# Swapping side chains on a minibinder for a response regulator

A phenylalanine stands out on the target, a DNA-binding response regulator from Pseudoalteromonas. Its ring lies beside a helix lined with small and aliphatic residues, and an 80-residue helical minibinder is modelled against both. All structures and outcomes here are computed, not measured.

Target sequence: MKILVADDHHIVRQGLLALIQAANVGTIIADVDSGERAWQYIISHQPDIAILDITMGEVSGLSVCQRIKARRLKTRVILLTMHSDIKVIDTALEAGAHGYLLKSDAFNSLTNAIQTVQAGRQYLSADNQSELQSYRNNKTDFDLTIREKEIIRYISLGQTNKQIAETLYISAKTVDAHRTRIMKKLGFNKTAQLVRFAIEEGLSL

Starting binder: DEDDEEEKRKRALSLASLMYRLIMAIMEFEKNGGSSETAKVIEALLRKLEDENDAVDSVSYKFVKKFFKEIKEYVEEVLQ

Predicted structure:
């Protein structure tokens, strides 16, 4: 089983490699320090599992999940995060992630997460499963697509339409159309409202 | 022997797990401005890590032993 590891923090990435190698749960075929490098490696080499930090600068682990899904690639993604936020977990699973766990729990749970995802099942801790069900029963659905959520994230990070277009491999005109639809869906007329919304809904990671 | 190899794997995994926990504790220490509570966690993990490193087979798990040296340097830089 071929594993890719991506995390922009060198020492954390090395710690993950040591865990995987000592657990003997697969072959690490590459480790990279950015989401863009992770994406390029995935499209070129199609590892069986990609273990991705959710935040890696401009291209998040969420964005990589969306690209895999859009291309119908078979690589399965396990996302790691420093923070437990159920809205982020829900978004990650909608984007196609097959596993989600806290980085702080990786020493104890990463082996099980890899084996679960390899078997074709979704990995989520029992606590997160219960919390997710409760959240989904009570959440307000704004009818935002995964692509719209990505665009909201980049806007909250201060990117221009040109920068967003380059990152997502779409035209600036298409970004502007998405921006208009998003503002209409949310009833906003100022970018500051959208930035605040992104932070409140856990979309700014 | 299969049991002997499993025991070597368990020891290496224990060491790798401790190193990862130490990394997480160091990140928390840096994030919270160096609280004494997190410093105590780092010190406890480091002592346990040094004790366990000697039990890990250096031939079978070179990468783990190499990383142990790197993590010690990282701890020294953070706590200096």
């Amino acid at each position: 089983m071929k594993i890719l590891v991506a995390d922009d923090h060198h020492i954390v990435r090395q710690g993950l490699l040591a865990l995987i190698q000592a657990a003997n749960v697969g072959t690490i075929i590459a480790d990279v320090d950015s989401g863009e490098r992770a994406w390029q490696y995935i499209i070129s080499h199609q590892p069986d599992i990609a273990i991705l930090d959710i935040t890696m600068g401009e291209v998040s682990g969420l964005s990589v999940c969306q690209r895999i899904k859009a291309r119908r690639l078979k690589t399965r993604v396990i996302l790691l995060t420093m923070h437990s936020d159920i809205k982020v977990i829900d978004t990650a699973l909608e984007a196609g992630a097959h596993g989600y766990l806290l980085k702080s729990d990786a020493f104890n749970s990463l082996t099980n997460a890899i084996q679960t995802v390899q078997a074709g099942r979704q990995y989520l801790s029992a606590d997160n499963q219960s919390e997710l069900q409760s959240y989904r029963n009570n959440k307000t659905d704004f009818d935002l697509t995964i692509r719209e959520k990505e665009i909201i994230r980049y806007i909250s990070l201060g990117q221009t339409n040109k920068q967003i277009a380059e990152t997502l491999y779409i035209s600036a005109k298409t970004v502007d159309a998405h921006r208009t639809r998003i503002m209409k869906k949310l009833g906003f007329n100022k970018t500051a409202q959208l930035v605040r919304f992104a932070i409140e809904e856990g979309l700014s990671l | 022997d299969e049991d002997d190899e499993e025991e070597k794997r368990k020891r290496a995994l224990s060491l790798a797990s401790l190193m990862y926990r130490l990394i997480m504790a160091i990140m928390e220490f840096e994030k919270n401005g160096g609280s004494s509570e997190t410093a105590k966690v780092i010190e406890a993990l480091l002592r346990k890590l040094e004790d366990e490193n000697d039990a890990v087979d250096s031939v079978s798990y070179k990468f783990v032993k190499k990383f142990f040296k790197e993590i010690k340097e990282y701890v020294e830089e953070v706590l200096q």

Each design adds swaps to the incumbent, the best binder so far, and is compared with it. Swapped residues always belong to the binder.

## V64F/E70D

V64 grazes target A22, while E70 hydrogen-bonds to target H10 and rests against I11. The predicted verdict on V64F/E70D is a loss.

F64 reaches target A18, but D70 makes no lasting contact. Aspartate may be too short to reach the histidine, though either swap could be responsible.

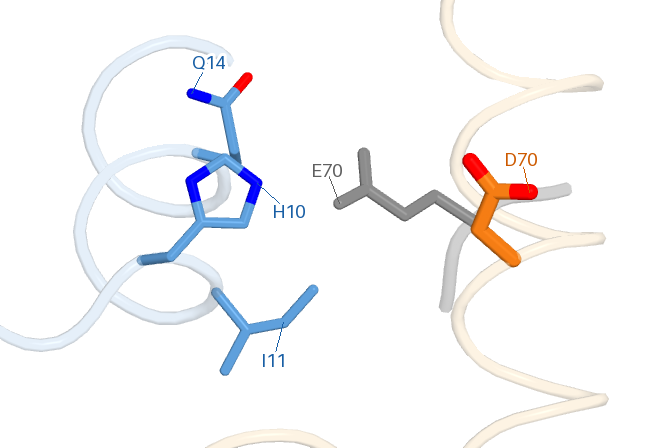
E70D near target H10, I11 and Q14, with the old side chain gray, the new one orange and target residues blue. Only one of the repeated predictions is pictured each time, with dashes for its possible hydrogen bonds; the text counts only contacts that most of the models share.

## A12P/Y20E/F63L

A12 skims target A22, and F63 touches A18 and Q21. Y20 nestles among target G15, L16, L19, K103, A106 and F107, hydrogen-bonding to the K103 backbone. Predicted affinity following A12P/Y20E/F63L decreases sharply.

No reliable binding arrangement emerges. Proline can disrupt the first helix, and glutamate brings charge into a largely nonpolar pocket.

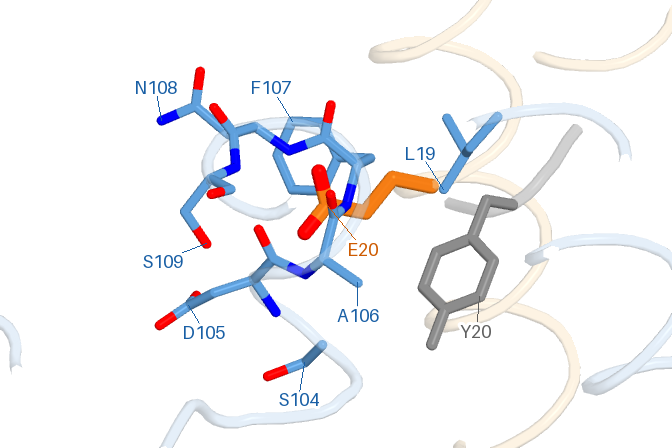
Y20E laid onto the earlier design's pose, near target L19, S104, A106 and F107.

## Y20A/M24V

Y20 fills that pocket, and M24, a helical turn along, touches target V12, K103 and S104. After Y20A/M24V, the binder is predicted to hold on far more loosely than the incumbent does.

A20 keeps only target F107, and V24 hardly reaches S104. Shrinking both side chains probably hollows out the center of the interface.

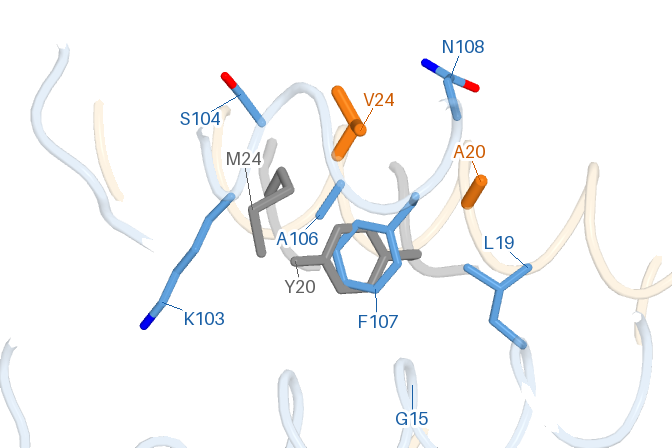
Y20A/M24V with target G15, L19, K103, S104 and F107.

## M24Y/F63P

M24 lies against target V12, K103 and S104, and F63 against A18 and Q21. Introduced into the binder, M24Y/F63P compromises predicted affinity.

Y24 retains only target S104, and P63 only Q21. Tyrosine's polar tip may fit poorly here, and proline offers less surface than phenylalanine.

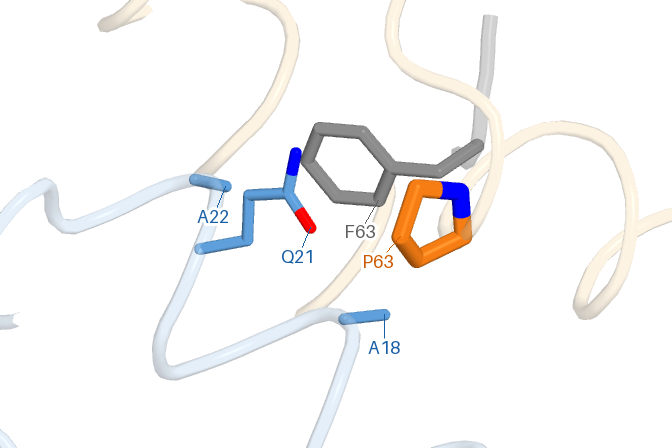
F63P beside target A18, Q21 and A22.

## A16E/S17E

A16 sits against target A18 and L19, and S17 hydrogen-bonds to the backbone of target F107. Following A16E/S17E, the target is expected to be bound far worse than by the incumbent.

The binder cannot be placed with confidence. Two carboxylates would plausibly be costly to bury against this greasy surface, especially in an alanine-sized space.

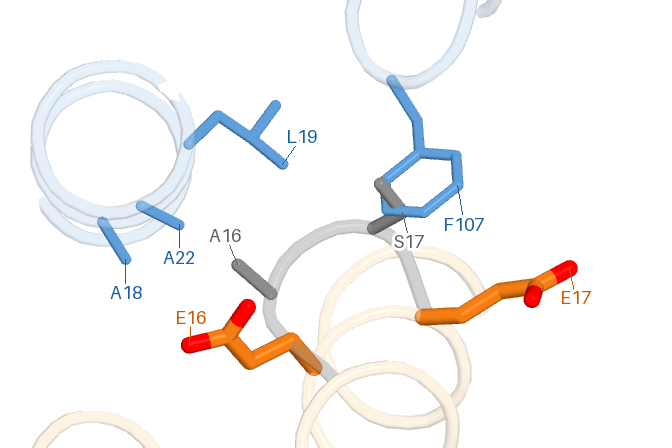
A16E/S17E near target A18, L19, A22 and F107.

## S17M/R21W

S17 bonds to the backbone of target F107, and R21 leans on the same residue. For S17M/R21W, the computed verdict is a loss.

M17 touches target L19, F107 and N108, and W21 stays on F107. The lost hydrogen bond or tryptophan's bulk may outweigh the added packing.

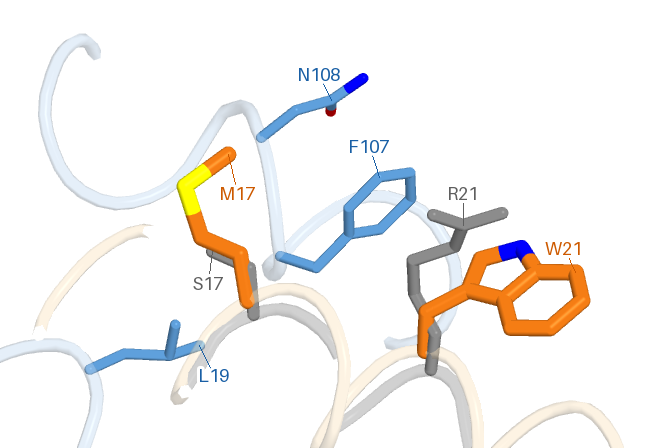
S17M/R21W around target L19, F107 and N108.

## I23L/Y74E

I23 contacts target I11 and V12, and Y74 also covers I11. With the incumbent as reference, modelled affinity following I23L/Y74E falls steeply.

The complex has no dependable geometry. One possible cause is trading an aromatic cover for a charge beside the hydrophobic I11, though this design cannot separate the swaps.

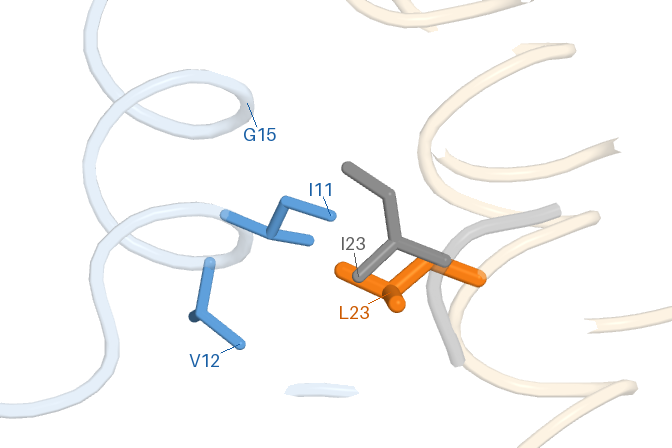
I23L beside target I11, V12 and G15.

## S17K/R21M/F63Y

S17 and R21 both engage target F107, while F63 touches target A18 and Q21. After S17K/R21M/F63Y, the binder is predicted to hold on more tightly, and this design replaces the start as incumbent.

K17 lies along target L19 and F107, M21 meets F107, and Y63 adds target L17 and I28. Backbone hydrogen bonds link binder K62 and Y63 to target Q21, and binder R9 bonds to the backbone of target A22. Flexible chains around F107 and tyrosine's longer reach may both help.

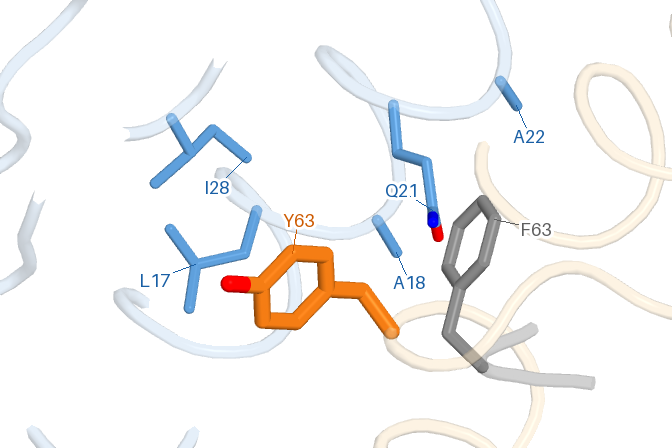
F63Y among target L17, A18, Q21, A22 and I28.

## A16L/Y61K/Y63R

A16 touches target A18 and L19, the loop residue Y61 covers Q21 and A22, and Y63 spans L17, A18, Q21 and I28. Introducing A16L/Y61K/Y63R severely compromises computed affinity.

R63 keeps the tyrosine's partners, but L16 loses target L19 and K61 loses A22. Binder R9, L13 and K17 also shed contacts, suggesting that leucine wedges the first helix away.

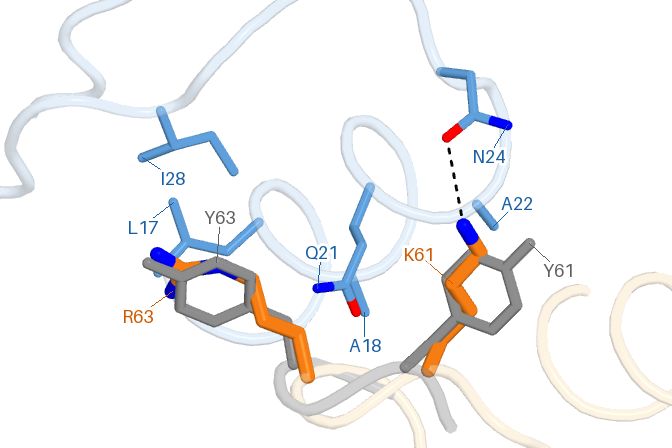
Y61K/Y63R with target L17, A18, Q21, A22 and I28.

## R9Q/A16R

R9 bonds to the backbone of target A22, and A16 faces target A18 and L19. Following R9Q/A16R, the target is predicted to be bound much more weakly.

No trustworthy placement is found. Every design that enlarges A16 fares badly, which points to a tight space, although other swaps always accompany the change.

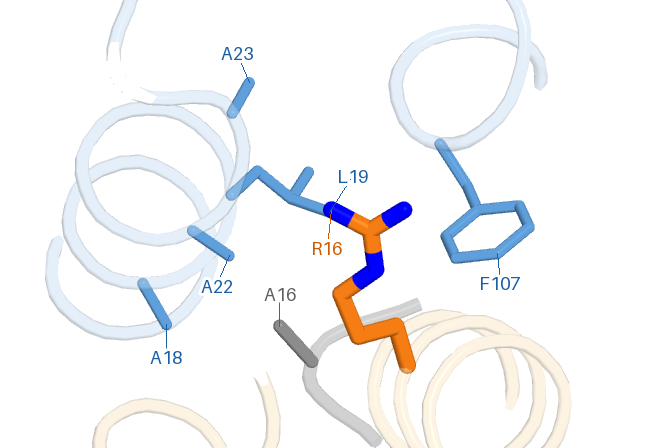
A16R near target A18, L19, A22, A23 and F107.

## K17Q/E70L/Y74E

K17 rests on target L19 and F107, E70 bonds to H10, and Y74 covers I11. The modelled verdict on K17Q/E70L/Y74E is a heavy loss.

Q17 hydrogen-bonds to the backbone of target F107, but L70 and E74 both lose their hold. Releasing the third helix from target H10 and I11 is a likely cost.

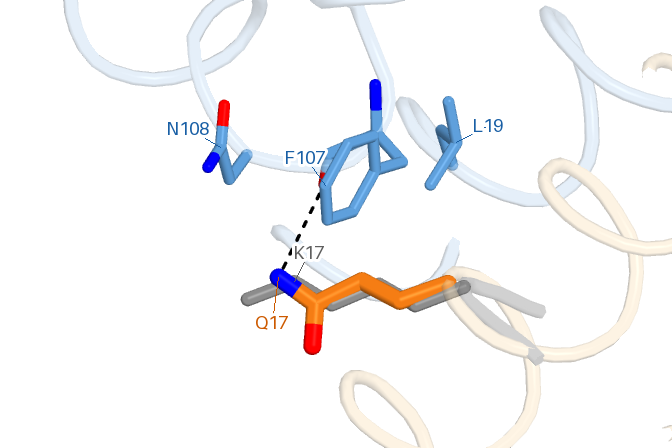
K17Q beside target L19, F107 and N108.

## M24F/D54K

M24 touches target V12, K103 and S104, while D54, on the second helix, has no stable partner on the target. Predicted affinity following M24F/D54K increases, making this the incumbent.

F24 meets target M82, K103 and S104, and binder I23 regains target V12. A rigid nonpolar ring probably fills this recess better. K54 stays out of contact, but its reversed charge could also contribute.

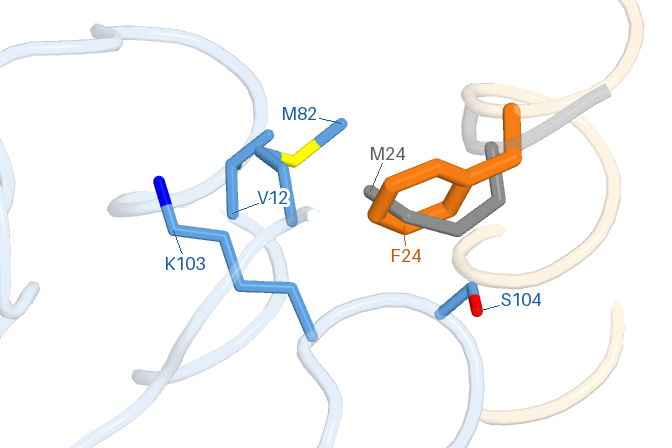
M24F among target V12, M82, K103 and S104.

## L13F/M27S/F67L

L13 touches target A22 and A23, M27 meets H9, and F67 spans I11, Q14, G15 and A18. After L13F/M27S/F67L, the binder is expected to hold on about as tightly as the incumbent, which stays.

F13 keeps the same partners, S27 disengages, and L67 loses only target I11, which binder E70 and Y74 pick up. These positions appear tolerant, unless the swaps offset one another.

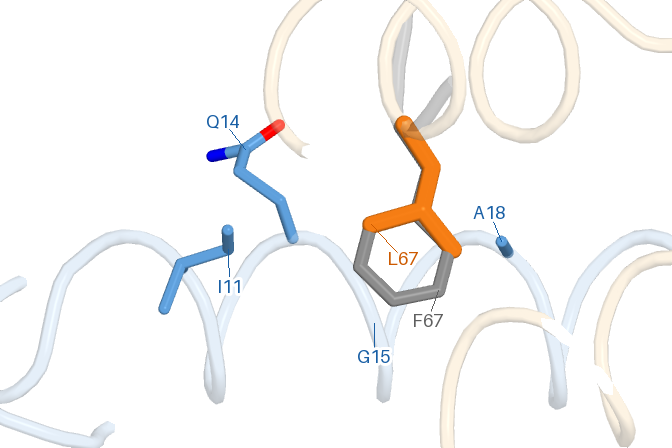
F67L with target I11, Q14, G15 and A18.

## M21F/F24M

M21 rests on target F107, and F24 on target M82, K103 and S104. Put into the binder, M21F/F24M lowers predicted affinity.

F21 still meets target F107, while M24 touches V12 and S104 but misses M82 and K103. Removing the ring at 24 is the more visible explanation, though F21 may share the blame.

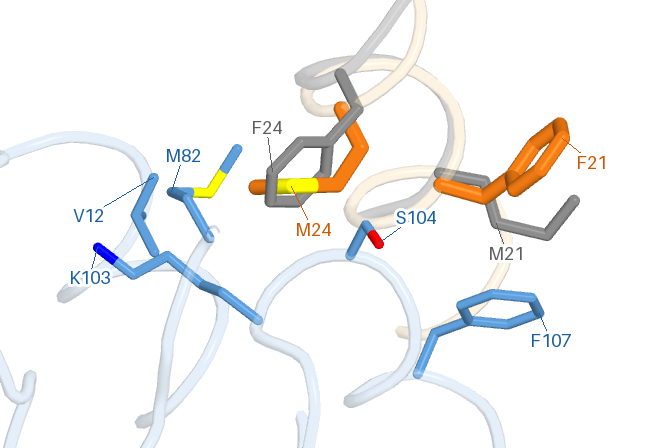
M21F/F24M near target V12, M82, K103, S104 and F107.

## R9A/I23L/M27L

R9 bonds to the backbone of target A22, I23 contacts I11 and V12, and M27 touches H9. Following R9A/I23L/M27L, the target is expected to be bound about as well as before, so the incumbent remains.

L23 preserves both contacts, while A9 and L27 only brush the target. The arginine's hydrogen bond seems either dispensable or compensated by another swap.

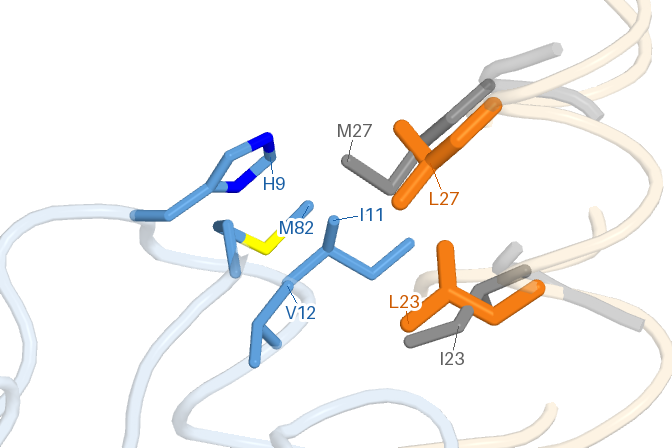
I23L/M27L beside target H9, I11, V12 and M82.

## Y61T/I71L

Y61 covers target Q21 and A22, and I71 just reaches target I11. The computed verdict on Y61T/I71L is a loss.

L71 settles against I11, but T61 scarcely meets Q21, and binder V64 loses its backbone hydrogen bond to that glutamine. The broad tyrosine ring may help seat the loop.

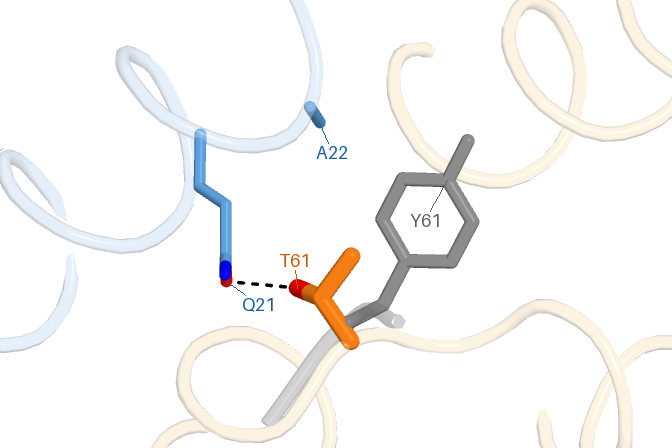
Y61T next to target Q21 and A22.

## I23L/I26V

I23 lies on target I11 and V12, whereas I26 has no consistent target contact. Modelled affinity following I23L/I26V increases, and both swaps enter the incumbent.

L23 keeps the same partners and V26 remains off the interface, so their contacts do not explain the gain. Binder Y20 adds target S104 and binder Y74 regains target I11, hinting at a subtle repacking.

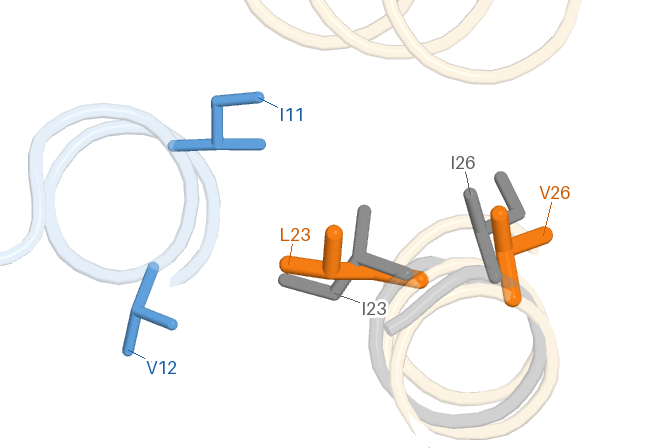
I23L/I26V with target I11 and V12.

## R9K/F24M

R9 now bonds to the backbones of target A22 and A23, and F24 touches target V12, M82, K103 and S104. After R9K/F24M, the binder is predicted to hold on more loosely than the incumbent does.

K9 loses those hydrogen bonds, and M24 keeps only target S104. Both designs that restore M24 lose ground, consistent with a preference for phenylalanine, though neither isolates it.

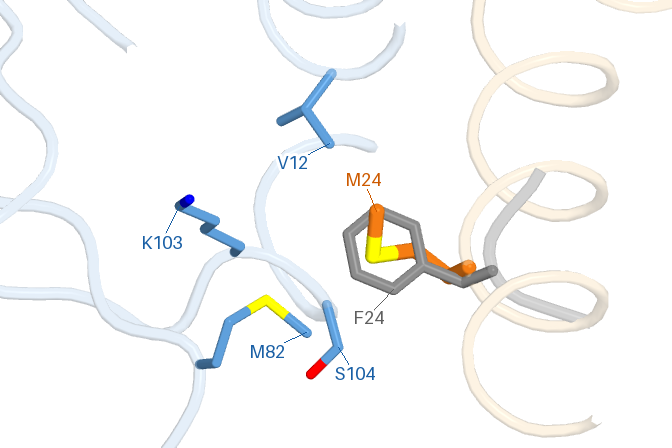
F24M among target V12, M82, K103 and S104.

## The final binder

The best design carries S17K/R21M/F63Y, M24F/D54K and I23L/I26V. It is predicted to bind far better than the start, with a confidently modelled interface.

Final sequence: DEDDEEEKRKRALSLAKLMYMLLFAVMEFEKNGGSSETAKVIEALLRKLEDENKAVDSVSYKYVKKFFKEIKEYVEEVLQ

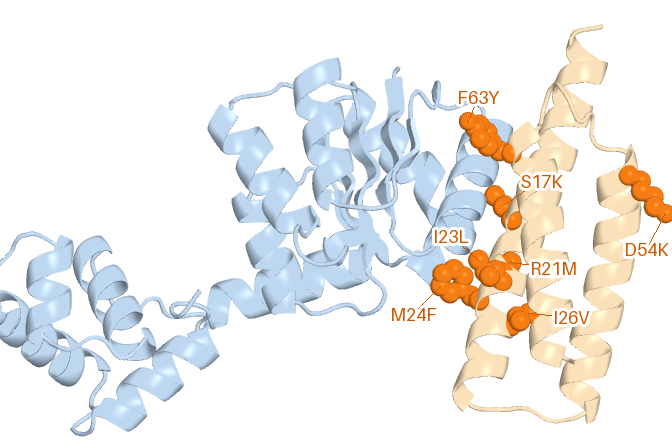
The final complex, with the target pale blue, the binder pale orange and side chains that differ from the start as orange spheres.

## What this target wants

The predictions favor a largely nonpolar face on the binder's first helix. At its center, Y20 fills the pocket between target L19 and F107 and bonds to the K103 backbone. Around it, they favor a small residue at 16, leucine at 23 against target I11 and V12, phenylalanine at 24 toward target M82, and flexible lysine and methionine at 17 and 21 beside target F107.

On the loop and third helix, they favor tyrosines at 61 and 63, with the nearby backbone bonding to target Q21. Glutamate at 70 pairs with target H10, and tyrosine at 74 covers target I11. Binder positions 13, 27 and 67 look more forgiving.

Because the swaps come in groups, these preferences are inferences. The predictions argue against bulk at 16, small or acidic residues at 20, glutamate at 74, and proline in the contacting helices.